Fitting a minibinder to a charged helical surface

A surface that mixes hydrophobic side chains with lysines and arginines poses a double problem. A binder has to cover the greasy atoms while leaving each charged tip with either water or a polar partner. The target here, a four helix bundle protein from an Omnitrophica bacterium, presents such a surface to a helical minibinder of 90 residues. Nothing was measured at the bench; every structure and outcome below is a computed prediction.

Target sequence: MLEDEPRYRRLVVWKKAHKNALILIALIKDCSSRYGRIIDQCLGCVTSVGANIAEGNESAAPKQKESYFQIALNSAYELDNWLQVLKDTEIIPDKEKISIIEKENIEVIKILCKIVKSLRF

Starting binder sequence: SEEEEIEEKVEEIIEEAKEEIKGLLSEKEQEKIIEMLKNVKGADAEEAKIIFDELIEVNKSSFKYISVKGKKKVAKALKKAIKKIIKVLQ

The two are predicted to dock like this:
Amino acid sequence: MLEDEPRYRRLVVWKKAHKNALILIALIKDCSSRYGRIIDQCLGCVTSVGANIAEGNESAAPKQKESYFQIALNSAYELDNWLQVLKDTEIIPDKEKISIIEKENIEVIKILCKIVKSLRF
Amino acid sequence: SEEEEIEEKVEEIIEEAKEEIKGLLSEKEQEKIIEMLKNVKGADAEEAKIIFDELIEVNKSSFKYISVKGKKKVAKALKKAIKKIIKVLQ
Repeated sequence: MLEDEPRYRRLVVWKKAHKNALILIALIKDCSSRYGRIIDQCLGCVTSVGANIAEGNESAAPKQKESYFQIALNSAYELDNWLQVLKDTEIIPDKEKISIIEKENIEVIKILCKIVKSLRF
Repeated sequence: SEEEEIEEKVEEIIEEAKEEIKGLLSEKEQEKIIEMLKNVKGADAEEAKIIFDELIEVNKSSFKYISVKGKKKVAKALKKAIKKIIKVLQ
């Protein structure tokens, strides 16, 4: 293990966002191409959460750090919207895994809200 | 009520921490630490631990330079306050 490994990997909120992205990616690989636009939106927001957490945590400037964590939070809210769409349709039949992502994403939202609040002081 | 009693104990711990860091940080930096300690309102002990660890990691680079001795005193006071709060929430 490198002692200089990026510190964003230590964040519980990043680990949860990363795991959610991996679960959703696995779920969509068998989806019909006719739902491609919806699936692209889901992939965009679910991967955006972790990406912006990583950029935010490693940013030196406080205003830039806050901006990235705010984007991550916005992406997590967008993900919640798409998860409700997936729950209420037959696009992804595995509703249990959708629910797992949803519950973890609620925790991600809670943590990100507190992070953004702390960065405004 | 039991919830009110817990909140009073947490507030006492926060006030103690505020006194311990007085003069070691700018007023703005002190407010940030105090707000971070308050951020666990409504959390149980496990949630509070996660939140504190995350907030410390994310905000690590935001503090202005003080002497190395001052940084150690602030870190010690913060660690002590967090430990006490988690214990109260258990």

In the starting model, the binder's helix 2 lies along target Lys114, Lys117 and Phe121. Its helix 3 covers target Leu11, Val12, Ile111 and Ile115 and reaches target Arg7. Each step makes one or more swaps in the parent, meaning the best design so far, and only an improved variant replaces it. Swapped residues always belong to the binder.

Step 1 changes Leu55 to Phe and Val58 to Ala in helix 3. The variant is predicted to bind far more weakly than the parent. Leu55 rests on target Ile115, while Val58 sits among target Leu11, Phe69, Ile115 and Leu119. The variant cannot be placed reliably, so its contacts are unknown. Alanine may underfill that hydrophobic cluster, the rigid ring may crowd its edge, or both.

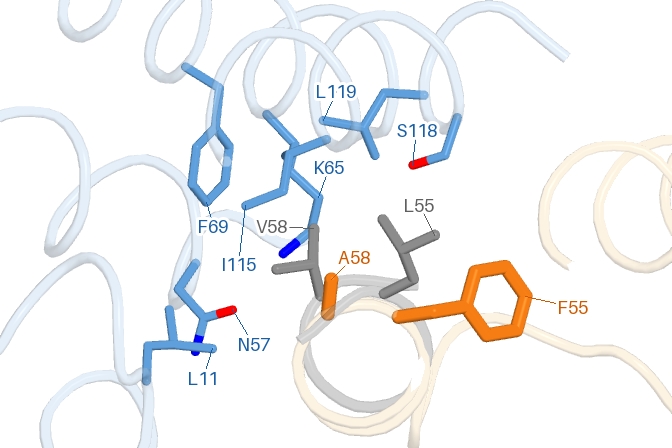
Leu55 to Phe and Val58 to Ala are overlaid on the parent's pose near target Leu11, Phe69, Ile115 and Leu119, with old side chains gray, new ones orange and target residues blue. Each close-up shows one of several predicted models, with close polar atoms joined by dashes; the text goes by what most predictions agree on, which may be fewer bonds.

Step 2 changes Glu35 to His in helix 2 and Leu55 to Val in helix 3. The computed result for binding is a gain over the parent. Histidine gives up glutamate's salt bridge to target Lys117, but leans against that lysine and stays on target Phe121. Valine keeps target Ile115 and adds Lys114. Elsewhere, binder Glu31 reaches target Phe121, binder Ile50 meets target Ile111, and binder Glu47 forms a salt bridge with target Lys110. Both helices seem to settle more closely, though neither swap can be credited alone. Both carry forward.

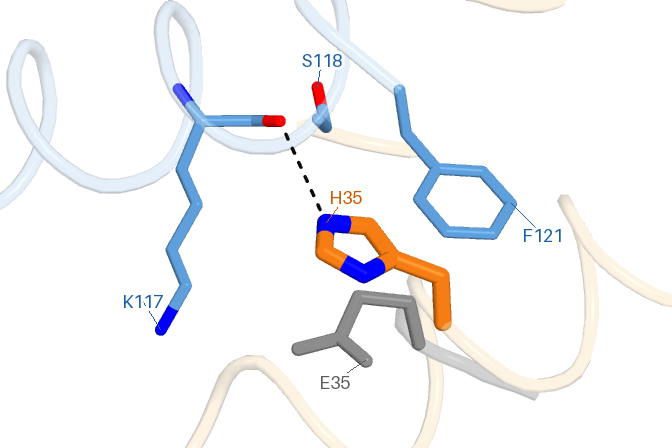
Glu35 to His is shown beside target Lys117, Ser118 and Phe121.

Step 3 changes Glu31 to Arg and Lys32 to Glu in helix 2, and Glu57 to Asp in helix 3. The interface is predicted to be much less stable. In the parent, positions 31 and 32 both touch target Phe121, while Glu57 pairs with target Arg7 and lies against Leu11. No dependable arrangement emerges for the variant. Aspartate keeps the charge but is a carbon shorter, so it may not reach both partners; the charge reversals could also be responsible.

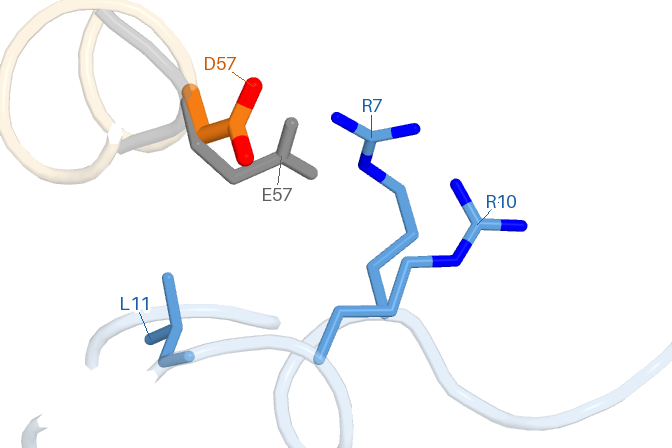
Glu57 to Asp is shown with target Arg7, Arg10 and Leu11.

Step 4 changes His35 to Gln. Carrying this swap, the binder is expected to attach more firmly. Glutamine stays on target Phe121 but leaves Lys117. Binder Asn39 now touches target Phe121 as binder Glu31 lets go, and binder Val55 and Lys60 gain contact with target Ser118 and Arg7, respectively. A flexible, neutral amide may let the surrounding residues seat better. This variant becomes the parent.

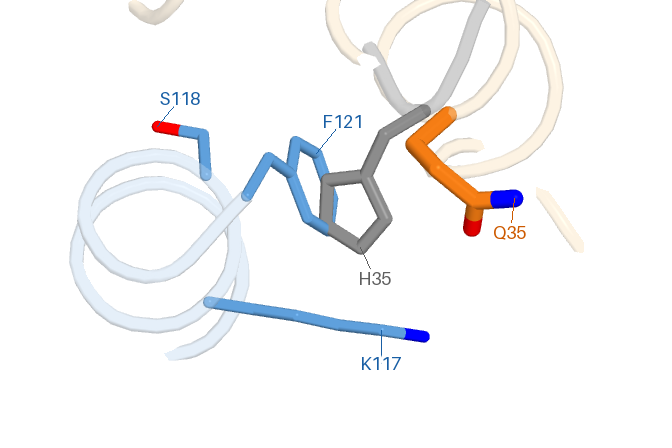
His35 to Gln appears next to target Lys117, Ser118 and Phe121.

Step 5 changes Glu29 to Gln in helix 2. Relative to the parent, it is predicted to bind about the same. Neither side chain has a lasting contact with the target, which probably explains why removing the charge matters little. Binder Lys60 slips off target Arg7 at no evident cost. The parent stays.

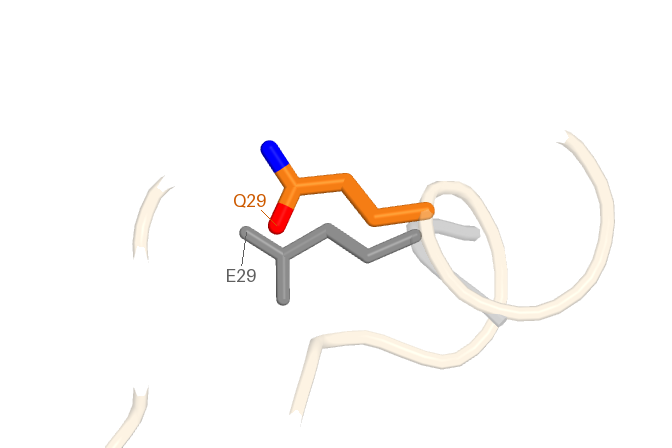
Glu29 to Gln is shown, with no target residue close enough to draw.

Step 6 changes Glu54 to Ala, Glu57 to Met and Lys60 to Val, all in helix 3. This variant is predicted to show far weaker binding. Glu54 does two jobs in the parent: its carbon stem lies against target Leu11, Val12 and Ile111, and its carboxylate hydrogen bonds to the backbone of target Val12 and Val13. Alanine cannot make those bonds, and methionine cannot replace Glu57's salt bridge to target Arg7. Removing Lys60 might ease repulsion from target Arg7 and Arg10, yet the model finds no convincing complex, suggesting that the acidic anchors matter more.

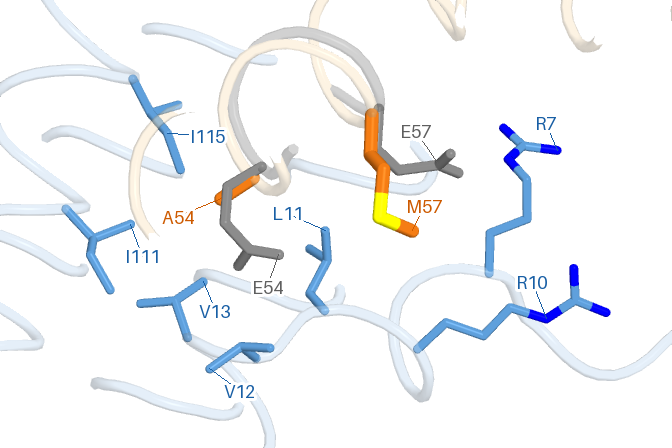
Glu54 to Ala and Glu57 to Met are shown among target Arg7, Leu11, Val12, Val13 and Ile111.

Step 7 changes Glu54 to Lys and Val55 to Ala. Modelled binding shows a large loss, and the variant's placement is uncertain. Backbone NH groups need a hydrogen bond acceptor, which glutamate offers to target Val12 and Val13 and charged lysine cannot. Alanine also has less surface than valine to lay against target Ile115 and Ser118. Either defect could contribute.

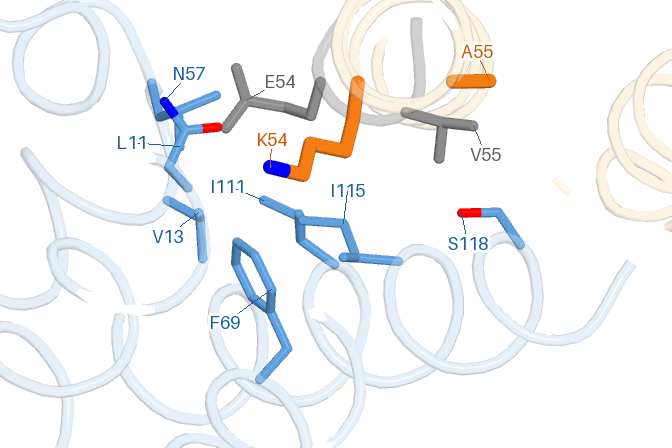
Glu54 to Lys and Val55 to Ala are overlaid on the parent's pose near target Leu11, Val13, Ile111, Ile115 and Ser118.

Step 8 changes Gln35 to Glu in helix 2 and Glu46 to Ile in helix 3. The resulting interface is computed to be far less stable. Position 35 still touches target Phe121, and position 46 has no persistent target partner before or after. However, binder Asn39 loses target Phe121 and binder Lys60 loses target Arg7. A negative charge may sit poorly beside the aromatic ring, consistent with step 2, but these modest contact changes do not explain so large a drop.

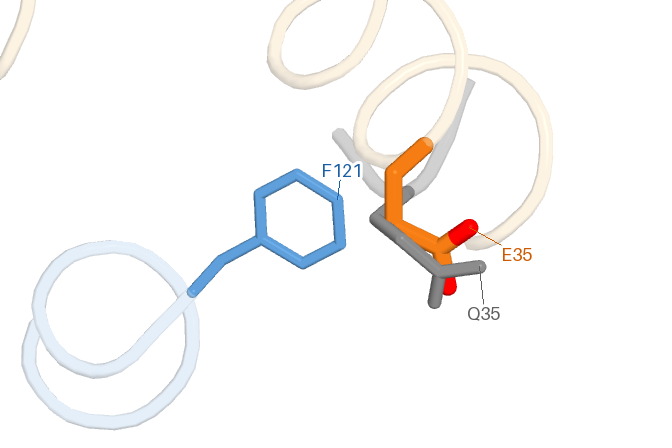
Gln35 to Glu is shown beside target Phe121.

Step 9 changes Lys32 to Gly, Glu54 to Trp and Lys60 to Ile. With these swaps, the binder is expected to attach much less firmly. In the parent, Lys32 only grazes target Ser118 and Phe121, Lys60 leans on target Arg7, and Glu54 holds the target backbone. The variant yields no trustworthy bound structure. Tryptophan is bulky and cannot accept glutamate's hydrogen bonds, and glycine may loosen helix 2. Three different replacements of Glu54 have now accompanied large losses, which implicates it without isolating it.

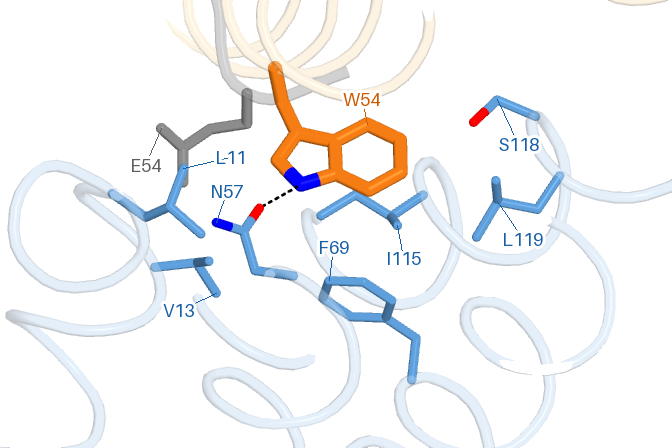
Glu54 to Trp appears with target Leu11, Val13, Phe69 and Ile115.

Step 10 changes Asn39 to Asp in helix 2. By prediction, it binds far worse than the parent. Asparagine hydrogen bonds with target Lys114, including to its backbone, and touches both that residue and Phe121. Aspartate abandons these contacts for a salt bridge with target Lys117. Binder Lys32 gains a hydrogen bond to the backbone of target Ser118, while binder Val55 leaves that serine. Aspartate has asparagine's shape without its donor group, and the new ion pair apparently cannot repay the lost hold on target Lys114.

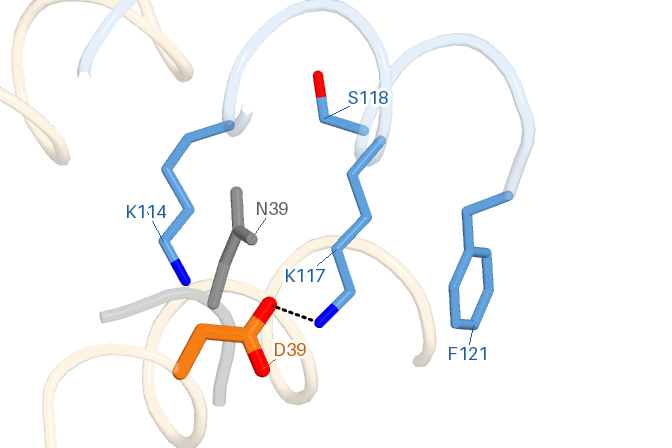
Asn39 to Asp is shown with target Lys114, Lys117, Ser118 and Phe121.

Step 11 changes Gln35 to His and Asn39 to Leu in helix 2, and Ala43 to Ser in a loop. The variant is predicted to bind more strongly than the parent. Leucine loses asparagine's side-chain hydrogen bond and its touch on target Phe121, but keeps the bond from its own backbone to target Lys114 and spreads across Lys114, Lys117 and Ser118. Lysines have long hydrocarbon stems, so a hydrophobic partner can suit them.

Position 35 stays on target Phe121, and position 43 remains without a regular target contact. Binder Glu31 regains target Phe121, while binder Lys32 and Met36 engage target Ser118 as binder Val55 releases it. Leucine is a plausible source of the gain, but the swaps come together, so histidine is not shown to beat glutamine. All three pass into the new parent.

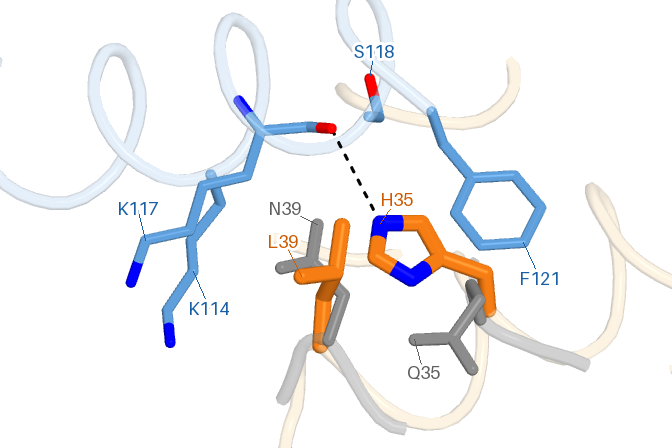
Asn39 to Leu and Gln35 to His are shown against target Lys114, Lys117, Ser118 and Phe121.

Step 12 changes Val68 to Ala in helix 4. Computed binding comes out roughly level with the parent. Neither residue engages the target, and the binder seems to tolerate the smaller side chain. The swap is not kept.

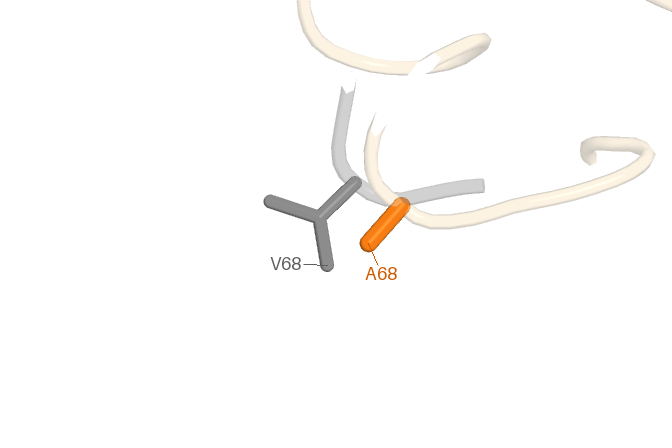
Val68 to Ala is shown, with no target residue within drawing range.

Step 13 changes Val10 to Ile in helix 1. The modelled interface is about as stable as before. This position lies off the binding surface with either side chain, so the extra carbon presumably has nothing on the target to cover. The parent keeps valine.

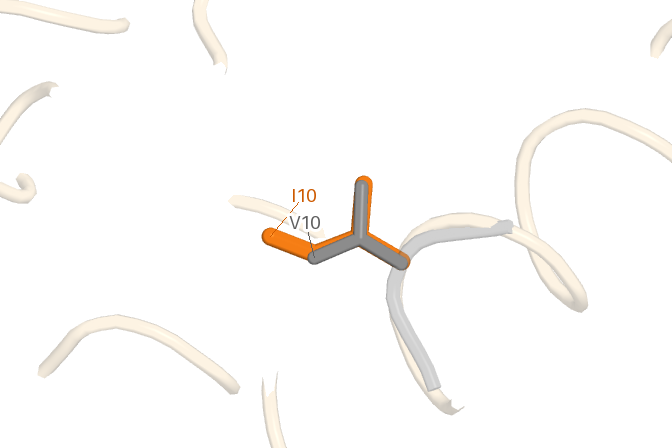
Val10 to Ile appears without any nearby target residue.

Step 14 changes Ala17 to Ile in helix 1 and Ile33 to Leu in helix 2. The binder is expected to attach about as firmly as its parent. Neither position holds the target before or after. The backbone of binder Val58 gains a hydrogen bond to target Lys65, while binder Met36 loses target Ser118. These shifts may cancel or simply be minor, and neither swap is retained.

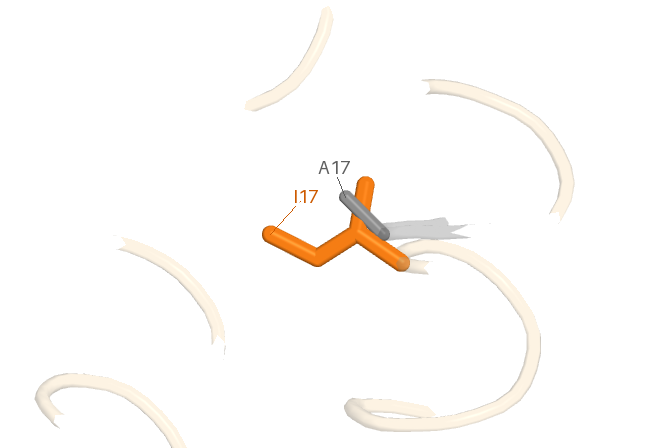
Ala17 to Ile is shown, with the target too distant to draw.

Step 15 changes Glu31 to Ser and Val55 to Tyr. Relative to the parent, predicted binding is far worse. Serine still touches target Phe121, but tyrosine trades valine's contacts with target Lys114 and Ile115 for Ser118. Binder Lys32 and Met36 both lose that serine, and binder Leu39 no longer lies against target Lys114, although binder Glu57 adds contact with target Arg7. The large ring may wedge helix 2 away from the target. This echoes the phenylalanine of step 1, though neither ring is tested alone.

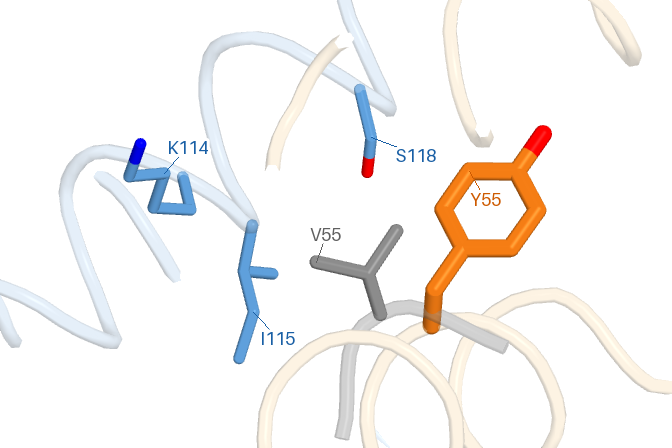
Val55 to Tyr is shown near target Lys114, Ile115 and Ser118.

Step 16 changes Leu39 to Thr. The variant is expected to show much weaker binding. Threonine retains the bond from its backbone to target Lys114 but none of leucine's side-chain contact with target Lys114, Lys117 and Ser118. Binder Met36 also leaves that serine. Short and branched close to the backbone, threonine probably cannot span this patch, and it is less suited to a helix. As a lone swap, it shows how much the prediction depends on this side chain.

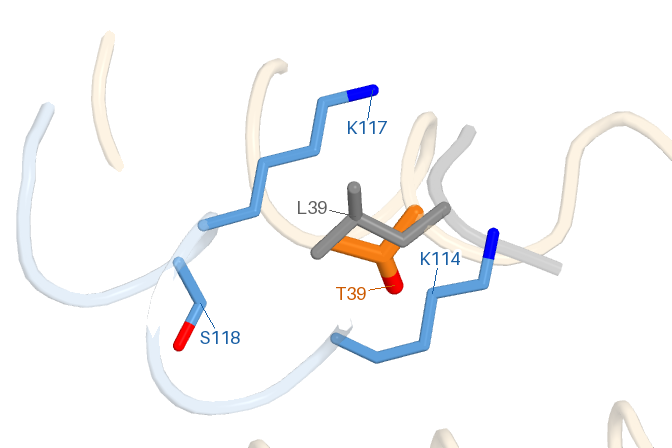
Leu39 to Thr appears beside target Lys114, Lys117 and Ser118.

Step 17 changes Glu3 to Lys, Glu29 to Gln and Asp53 to Glu, in helices 1, 2 and 3 respectively. The computed result is approximate parity with the parent. None of these positions keeps a target contact in either design. Binder Val55 shifts from target Lys114 to Ser118, binder Met36 leaves that serine, and the backbone of binder Val58 bonds to target Lys65. Charge at these outlying positions seems to matter little, and the parent stands.

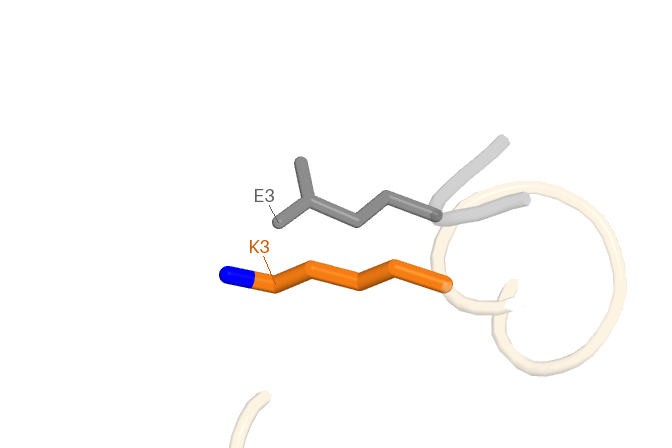
Glu3 to Lys is shown, with no target residue near enough to include.

The best design overall comes from step 11 and is predicted to bind far better than the start, with a confidently modelled interface. Its net swaps are Glu35 to His, Asn39 to Leu, Ala43 to Ser and Leu55 to Val.

Final binder sequence: SEEEEIEEKVEEIIEEAKEEIKGLLSEKEQEKIIHMLKLVKGSDAEEAKIIFDEVIEVNKSSFKYISVKGKKKVAKALKKAIKKIIKVLQ

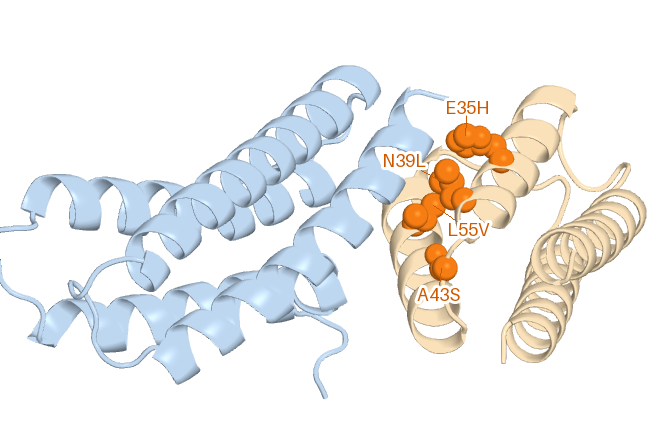
The whole final complex shows the target in pale blue and the binder in pale orange, with side chains that differ from the start as orange spheres.

On the binder's helix 3, the predictions favor compact hydrophobic residues alongside well-placed acids. Ile50, Ile51, Val55 and Val58 cover the target surface around Leu11, Val12, Ile111, Lys114 and Ile115. Binder Glu54 accepts hydrogen bonds from the target backbone, and binder Glu57 and Glu47 pair with target Arg7 and Lys110. On helix 2, the predictions favor leucine at 39 across target Lys114, Lys117 and Ser118, and histidine or glutamine at 35 against target Phe121.

The clearest things to avoid are aspartate and threonine at binder position 39. Combined swaps also argue against replacing Glu54 or Glu57, shrinking 55 or 58 to alanine, putting an aromatic ring at 55, or returning an acid to 35. Swaps made only away from the interface bring no predicted gain. Although the site is rich in positive charge, the predictions favor acids only where their geometry fits, with close nonpolar contact over the lysine stems and the hydrophobic patch beside them.